# Mutating an antibody Fv against an ACT domain-containing protein

The binder covers a largely helical surface of an ACT domain-containing protein from Hyphomicrobiales, taking in parts of two helices and an adjoining loop and strand. All structures and binding outcomes here come from computation rather than experiment.

Target: MTNLAQPFVLTLTCDDRAGIVAAVTSQLHVLDTNIVESNQYWDRATNCFFMRIAFTPSGETSADRIERGLAPVLGQFEMQGRLIDCRKVTS

Starting Fv: VH: EVQLQQSGPELVKPGASVKISCKASGYSNTIYDINWMKQSPEKSLEWIGEISMNKGTTTDNQKFKAKATLTVDKSSSTAYMQLKSLTSEDSAVYYCARSDFGYWGQGTSVTVSS VL: DIVLTQSPASLAVSLGQRATISCRASESLDGYGFNALQWYQQKPGQPPKVLIYAISNLQSGVPARFSGSGSGTDFSLNIHPVEEDDIAMYFCQQESVDSVTFGGGTKLEIK

Folding the sequences together gives this model.
């Protein structure tokens, strides 16, 4: 059954390193989320990696829980990141 | 470069309050929170709680809920921890750390003496 | 809260030999992913420094002579070969959704 309510959008930037996509998507799985869309871009001239992931929670997952769970992965790859809760985008 | 700079050491009397600061710099994202830890001389590290720099929301260790109050000033990228009703058992080094625990402040020594 | 019990509390090892520090959790940490179990080194007058994250992953810049292993409730930090620079306190740590706990620490000395 498709969850139509509460997408989150995660955007990430960092220097390119092996294993980023695997680490991020694995941690999202641990956090009981369902990935809806994933886009990655590599700029080899600047060695920059960009990733945008849209995903929905499996019920009980909150934005705060997702942020706490993602912090270690973001820190390991020295990523800058932003999590947007699309249910609350009114301003 | 990521840095967490804490305020200097405190020497205070029993019953007083102190406010420790932790200024974060060198990174820009909304996902990292600030965690606070206590380390007494003969004890392991104890987690006090976590505060969102962006939202000001907290997750507190119940053991410290009556002792510690966490706040932030988003405009200066500074987190604060206020310890109240101090006793000798509150004498410790207090650390702030980014929520990935990869970056820690230098520690703030609090000494409570009569 | 999850209780982490480290052993031994103090350990003396000859240079070049192997040091093994144990951490036991009061409940299984399976399924925690990157939040499972971390290892830290703390030298006098300094904050803790992460060595190992997610049980067995070496933090960038940490020498390969450090390694972590374990699953379920039983975890180990291994240092081989032990060098003079390794004299420090070592802590295990876990984080769950609503709490963070640390082991009691292990002091490593060179004999």
């Amino acid at each position: 059954m498709t969850n139509l309510a509460q997408p989150f959008v995660l955007t990430l930037t960092c220097d390119d390193r092996a294993g980023i996509v695997a680490a991020v998507t694995s941690q999202l799985h641990v956090l009981d989320t369902n990935i809806v869309e994933s886009n990655q871009y590599w700029d080899r001239a600047t060695n920059c990696f960009f990733m945008r992931i849209a995903f929905t929670p499996s019920g009980e997952t909150s934005a705060d829980r997702i942020e706490r769970g993602l912090a270690p992965v973001l820190g390991q790859f020295e990523m800058q990141g932003r999590l947007i809760d699309c249910r609350k985008v009114t301003s | 470069e990521v840095q967490l700079q804490q305020s200097g050491p405190e020497l205070v009397k029993p019953g007083a309050s102190v406010k420790i600061s932790c200024k974060a710099s060198g990174y820009s994202n909304t996902i990292y929170d600030i965690n606070w830890m206590k380390q007494s001389p003969e004890k392991s590290l104890e987690w006090i709680g976590e505060i969102s720099m962006n939202k000001g929301t907290t997750t507190d260790n119940q053991k410290f809920k009556a002792k510690a109050t966490l706040t932030v000033d988003k405009s200066s990228s500074t987190a604060y921890m206020q310890l109240k009703s101090l006793t000798s058992e509150d004498s410790a080094v207090y650390y702030c750390a980014r929520s990935d625990f990869g970056y820690w402040g230098q520690g703030t020594s609090v000494t409570v003496s009569s | 809260d999850i209780v982490l019990t480290q052993s031994p509390a103090s350990l003396a090892v000859s240079l070049g030999q192997r040091a093994t520090i144990s951490c036991r959790a009061s409940e299984s940490l399976d399924g925690y992913g990157f939040n499972a179990l971390q290892w830290y080194q703390q030298k006098p007058g300094q904050p803790p420094k992460v060595l190992i994250y997610a049980i067995s992953n070496l933090q960038s810049g940490v020498p390969a002579r450090f390694s972590g292993s374990g699953s379920g409730t039983d975890f180990s930090l291994n240092i081989h070969p032990v060098e003079e620079d390794d004299i420090a306190m070592y802590f295990c740590q876990q984080e769950s959704v609503d709490s963070v706990t640390f082991g009691g620490g292990t002091k490593l000395e060179i004999k």

Numbering is sequential along each chain. Binder residues carry VH or VL; all others belong to the target. Each trial mutates the baseline, the best design so far.

## VH Tyr103Ile and VL Phe34Gln

What's the verdict on VH Tyr103Ile with VL Phe34Gln? Unfavourable, with far weaker predicted binding. In the baseline, VL Phe34 lies against Ala23, Gln27, Pro72 and Val73, while VH Tyr103 only grazes Glu78. The variant has no reliable placement. Losing the phenylalanine ring may matter, but neither mutation is tested alone.

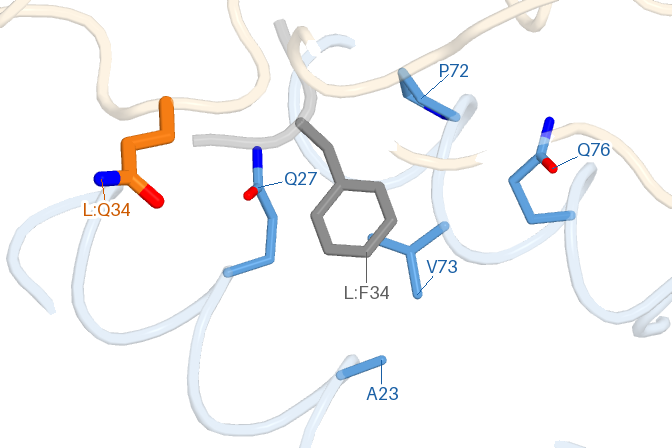
VL Phe34Gln is overlaid on the baseline pose near Gln27, Pro72 and Val73, with the old side chain gray, the new orange and the target's residues blue. In every panel, a dashed line is a polar contact in that particular model; some don't hold up in repeat predictions, and the text doesn't count them.

## VH Tyr32Asn and VL Gly33Tyr

Would VH Tyr32Asn with VL Gly33Tyr help or hurt? Hurt, badly, in the prediction. VH Tyr32 rests on Ala71, Leu74 and Gly75 and hydrogen-bonds to the backbone of Leu74, Gly75 and Met79. VL Gly33 skims Gln27 and Val30. With one ring removed and another added, the model finds no convincing complex.

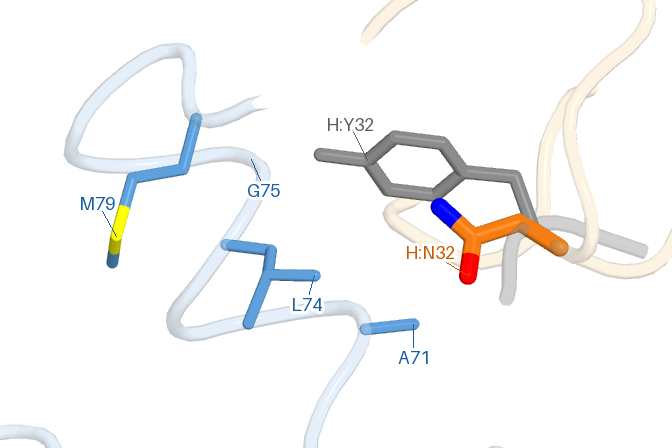
VH Tyr32Asn is overlaid on the baseline pose beside Ala71, Leu74, Gly75 and Met79.

## VH Ile31Tyr and VH Tyr32Leu

In the model, do VH Ile31Tyr and VH Tyr32Leu tighten or loosen the complex? They loosen it greatly, leaving no dependable pose. VH Ile31 normally nestles against Glu67, Leu74, Gly81, Arg82 and Leu83. Tyrosine may be too bulky there, and leucine cannot replace the hydrogen bonds of the VH Tyr32 hydroxyl.

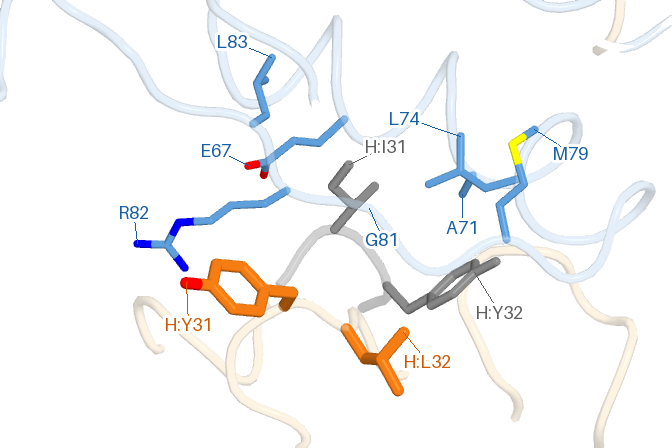
VH Ile31Tyr and VH Tyr32Leu are overlaid on the baseline pose near Glu67, Leu74 and Leu83.

## VH Ser28Asp and VL Tyr32Arg

Does predicted binding get better or worse with VH Ser28Asp and VL Tyr32Arg? Far worse, with no trustworthy pose. VH Ser28 merely brushes Gln80, as VL Tyr32 does Gln27 and Val30. Both mutations introduce charge, but such light contacts don't explain the loss.

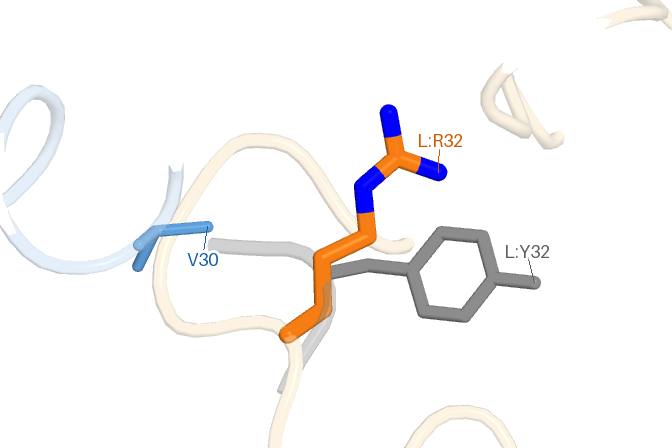
VL Tyr32Arg is overlaid on the baseline pose beside Val30.

## VH Tyr32Asn

What's the verdict on VH Tyr32Asn alone? Unfavourable: predicted binding is far weaker, and the pose is again uncertain. This mutation therefore suffices to disrupt the starting complex. Asparagine is probably too short to both cover Leu74 and reach the backbone around it.

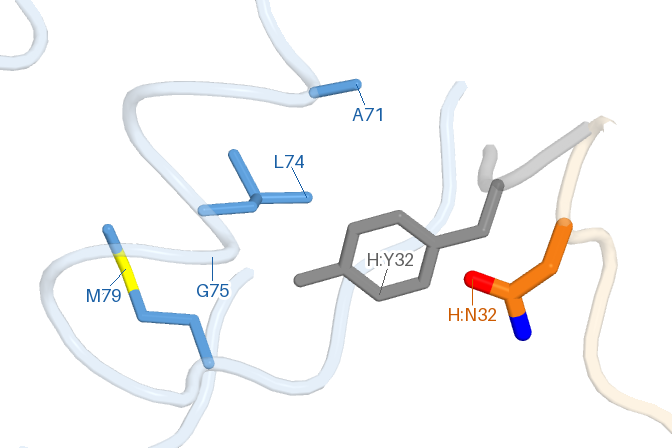
VH Tyr32Asn alone is overlaid on the baseline pose near Leu74, Gly75 and Met79.

## VH Thr57Asn

Would VH Thr57Asn help or hurt predicted binding? Neither, really, so the baseline stays. Threonine hardly reaches Asp64, whereas asparagine hydrogen-bonds to it. That bond may simply replace one with water.

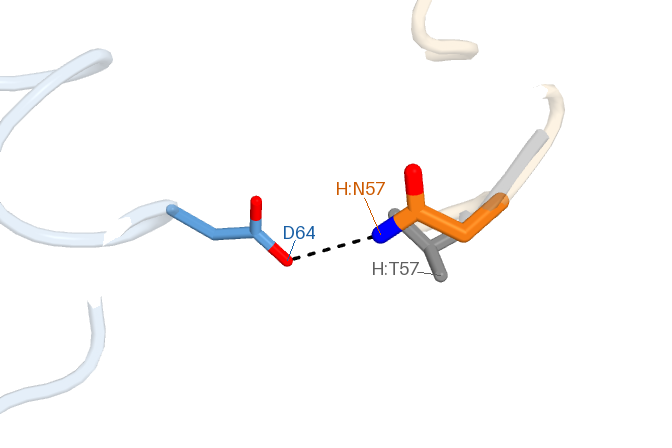
VH Thr57Asn is shown beside Asp64.

## VL Glu95Arg

Does VL Glu95Arg tighten or loosen the modelled complex? It tightens it, and becomes the baseline. Glutamate's salt bridge with Arg68 gives way to arginine packing against Pro72. Meanwhile, VH Glu50 packs against Arg68 and the VH Ser28 backbone bonds to Gln80. The long side chain and these adjustments apparently outweigh the lost charge pair.

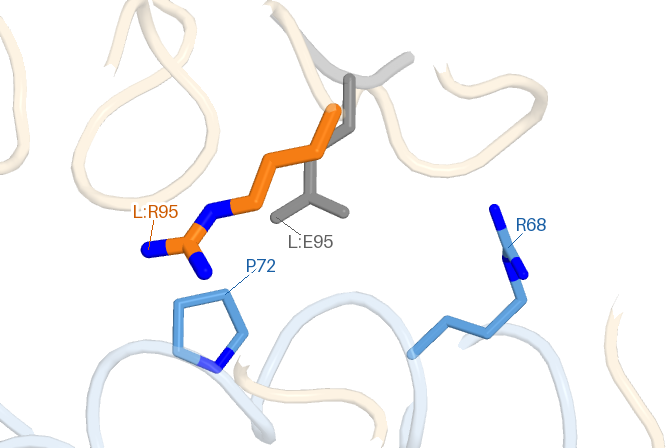
VL Glu95Arg is shown with Arg68 and Pro72.

## VH Ile31Met and VH Tyr32Lys

Is binding expected to get better or worse with VH Ile31Met and VH Tyr32Lys? Worse. Methionine keeps Glu67 and Leu74, trading Gly81 for Arg82 and Leu83. Lysine holds no lasting contact where tyrosine both packed and hydrogen-bonded, a plausible cause of the decline. The salt bridge between VH Glu50 and Arg68 also disappears.

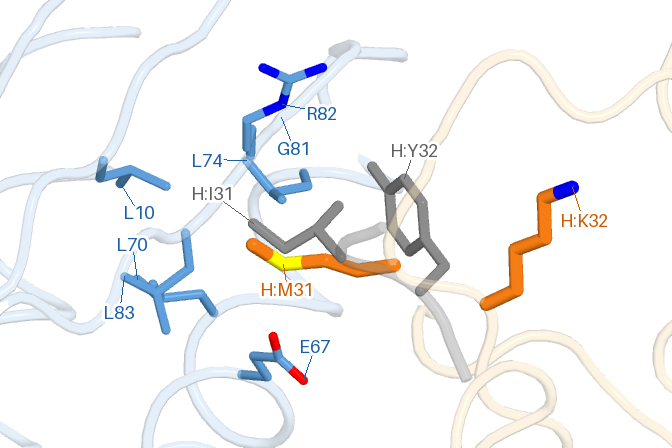
VH Ile31Met and VH Tyr32Lys are shown near Glu67, Leu74, Arg82 and Leu83.

## VH Asn29Ser and VH Asp33Phe

What's the verdict on VH Asn29Ser with VH Asp33Phe? Favourable: predicted binding improves, and both join the baseline. Serine bonds to the Gly81 backbone, where asparagine had no stable partner. Phenylalanine removes a negative charge beside Glu67 and packs against Glu67, Arg68 and Ala71. Either could contribute. VH Arg98 also engages Gly75, while VH Tyr32 lets go of Ala71 and Leu74, suggesting that its importance depends on its neighbours.

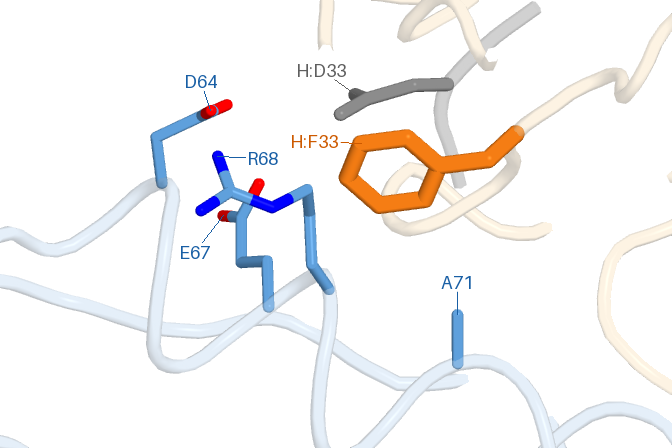
VH Asp33Phe is shown with Glu67, Arg68 and Ala71.

## VL Phe34Tyr and VL Ala36Pro

Would VL Phe34Tyr with VL Ala36Pro help or hurt? Help, the model predicts, and both are carried forward. The ring keeps Val73 and Phe77 but shifts from Pro72 and Gln76 toward Ala23 and Gln27, and the residue adds a backbone hydrogen bond with Ser26. Like alanine, the proline makes no persistent target contact, though it may stiffen the loop. VL Val97 gains Leu31 and Gly69. The credit cannot be divided.

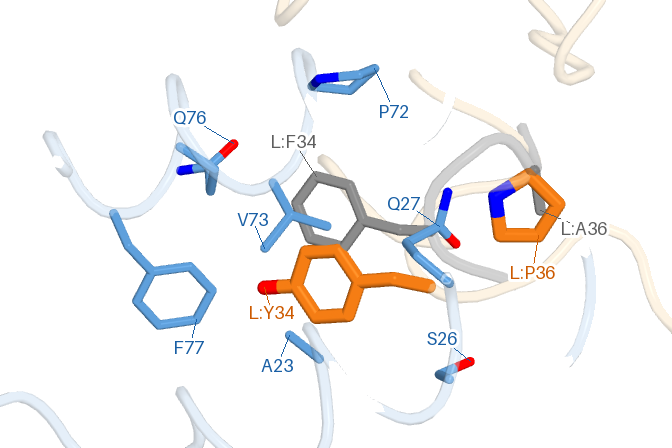
VL Phe34Tyr and VL Ala36Pro are shown near Ala23, Ser26, Gln27 and Phe77.

## VH Ser28Thr and VH Ser52Asn

Do VH Ser28Thr and VH Ser52Asn tighten or loosen the modelled complex? Neither; it is about the same, and the baseline stands. Threonine preserves the backbone bond to Gln80. Asparagine bonds to Asp64 and Glu67, which serine did not hold, but VL Tyr34 loses its bond to Ser26, perhaps offsetting the gain.

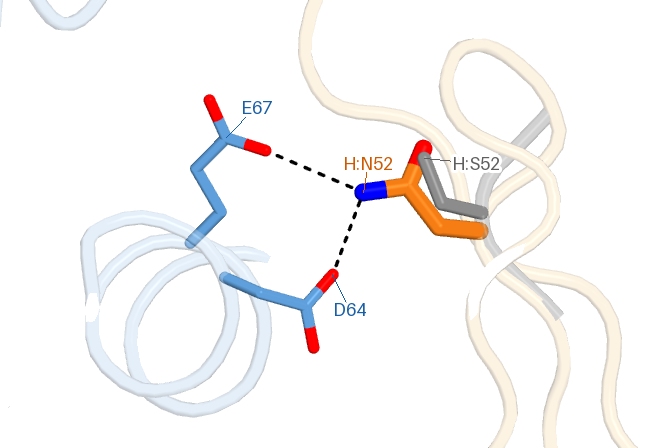
VH Ser52Asn is shown with Asp64 and Glu67.

## VH Ser28Thr

Does predicted binding get better or worse with VH Ser28Thr alone? Most likely neither, so serine stays. The bond to Gln80 uses the binder's backbone, which presumably makes an extra methyl group unimportant.

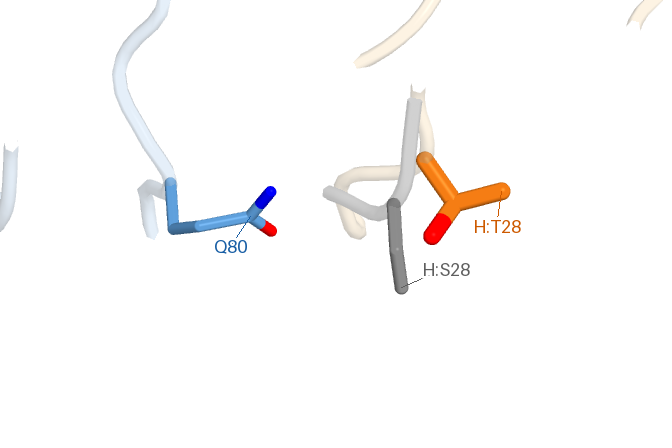
VH Ser28Thr is shown beside Gln80.

## VH Ser52Pro and VH Asp100Gln

What's the verdict on VH Ser52Pro with VH Asp100Gln? Unfavourable, with weaker predicted binding. Glutamine keeps aspartate's contacts with Pro72 and Gly75 but drops Gln76. Neither serine nor proline engages the target. VH Tyr27, VH Ser29 and VH Arg98 lose bonds to the backbone of Met79, Gly81 and Gly75, respectively, suggesting that the loops shift.

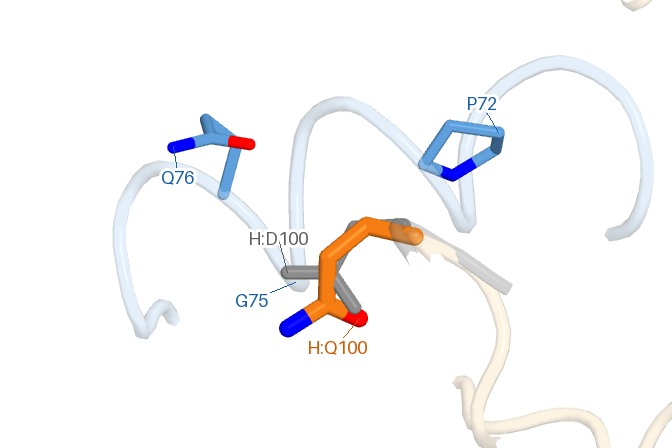
VH Asp100Gln is shown with Pro72, Gly75 and Gln76.

## VH Met53Leu

Would VH Met53Leu help or hurt predicted binding? Neither, really, and it is not kept. Both hydrophobic side chains stay clear of the target. VH Asp100 gains a bond to the Gln76 backbone while VH Thr57 loses one to Asp64, possibly an even exchange.

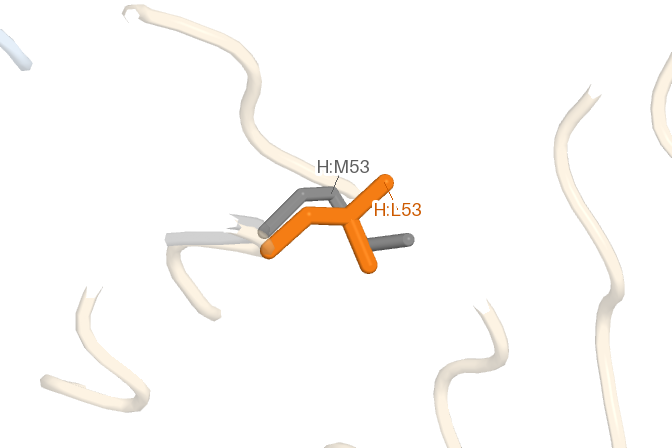
VH Met53Leu is shown with no target residue close enough to draw.

## VH Arg98Gln and VL Tyr34Glu

Do VH Arg98Gln and VL Tyr34Glu tighten or loosen the modelled complex? They loosen it greatly. Arginine forms a salt bridge with Glu78 and bonds to the Gly75 backbone; shorter, neutral glutamine only grazes Gly75. Glutamate retains Ala23 and the backbone bond with Gln27, but abandons Val73 and Phe77, nonpolar partners ill suited to a charge. Either loss could be responsible.

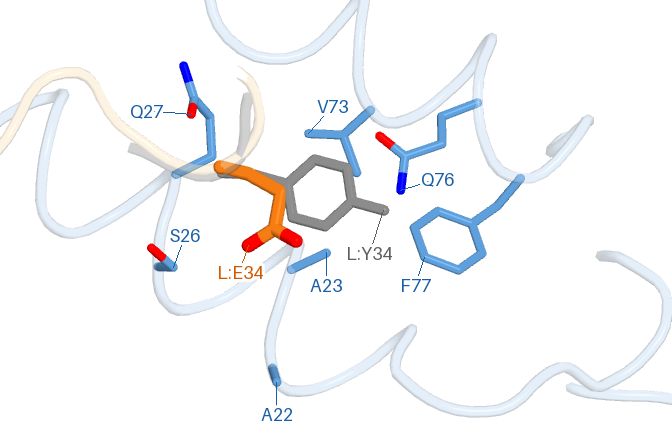
VL Tyr34Glu is shown near Ala23, Gln27, Val73 and Phe77.

## VH Ser99Gly and VL Gly33Arg

Is binding expected to get better or worse with VH Ser99Gly and VL Gly33Arg? Far worse. Serine sits against Ala71 and Pro72, while its glycine replacement scarcely meets Ala71. Arginine turns a glancing contact into packing against His29 and Val30 and a hydrogen bond to His29. Yet VH Tyr27, VH Ser28 and VH Ser29 lose their bonds along Met79 to Gly81, so the Fv may sit differently.

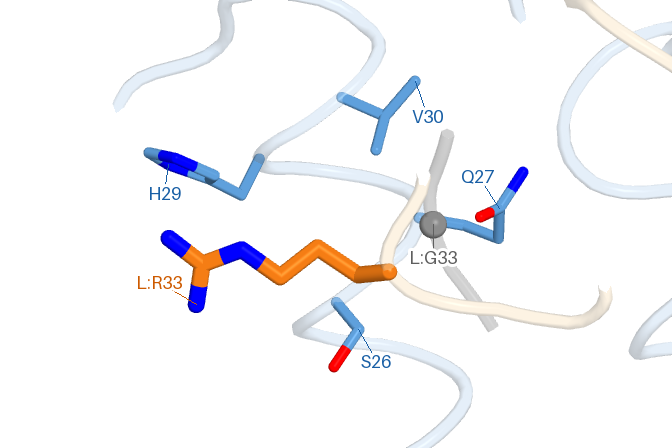
VL Gly33Arg is shown with Ser26, Gln27, His29 and Val30.

## VH Ile31Leu and VL Asp98Glu

What's the verdict on VH Ile31Leu with VL Asp98Glu? Unfavourable: predicted binding weakens, and the baseline holds. Leucine keeps Glu67, Leu74 and Gly81 but loses Ala71 and Arg82. Aspartate pairs with both Arg65 and Arg68, glutamate only with Arg65. Both swaps conserve chemistry, so shape and reach probably matter.

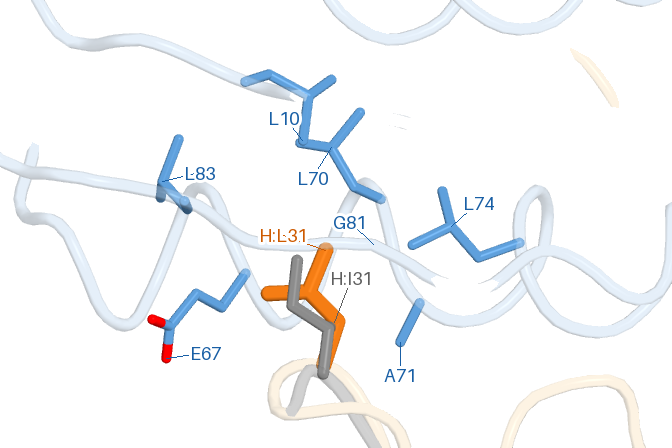
VH Ile31Leu is shown near Glu67, Ala71, Leu74 and Gly81.

## What this target wants from a binder

The best design carries VH Asn29Ser, VH Asp33Phe, VL Phe34Tyr, VL Ala36Pro and VL Glu95Arg. It is predicted to bind far better than the starting Fv, with a confidently modelled interface.

Final Fv: VH: EVQLQQSGPELVKPGASVKISCKASGYSSTIYFINWMKQSPEKSLEWIGEISMNKGTTTDNQKFKAKATLTVDKSSSTAYMQLKSLTSEDSAVYYCARSDFGYWGQGTSVTVSS VL: DIVLTQSPASLAVSLGQRATISCRASESLDGYGYNPLQWYQQKPGQPPKVLIYAISNLQSGVPARFSGSGSGTDFSLNIHPVEEDDIAMYFCQQRSVDSVTFGGGTKLEIK

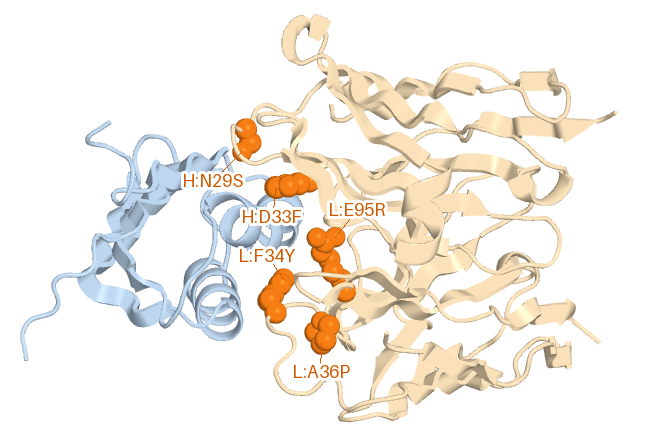
The final complex shows the target in pale blue, the binder in pale orange and the mutated side chains as orange spheres.

The predictions favour close packing along the helices: isoleucine at VH 31 against Leu74, an aromatic ring at VH 33 over Glu67, Arg68 and Ala71, and another at VL 34 against Val73 and Phe77. Near Pro72, they favour arginine at VL 95, with serine at VH 99 and aspartate at VH 100.

Polar contacts complete the modelled interface. VH residues 27 to 30, including serine at 29, hydrogen-bond along Met79 to Gly81. VH Arg98 pairs with Glu78, VH Lys55 with Glu67, and VL Asp98 with Arg65 and Arg68.

The predictions discourage negative charge beside Glu67, polar replacements for the VL 34 ring, and changes that disturb the bonds along Met79 to Gly81, although this evidence comes from paired mutations. Replacing VH Tyr32 is costly in the early baselines, even though it is not among the final design's main contacts. Extra hydrogen bonds to Asp64 bring no clear predicted gain.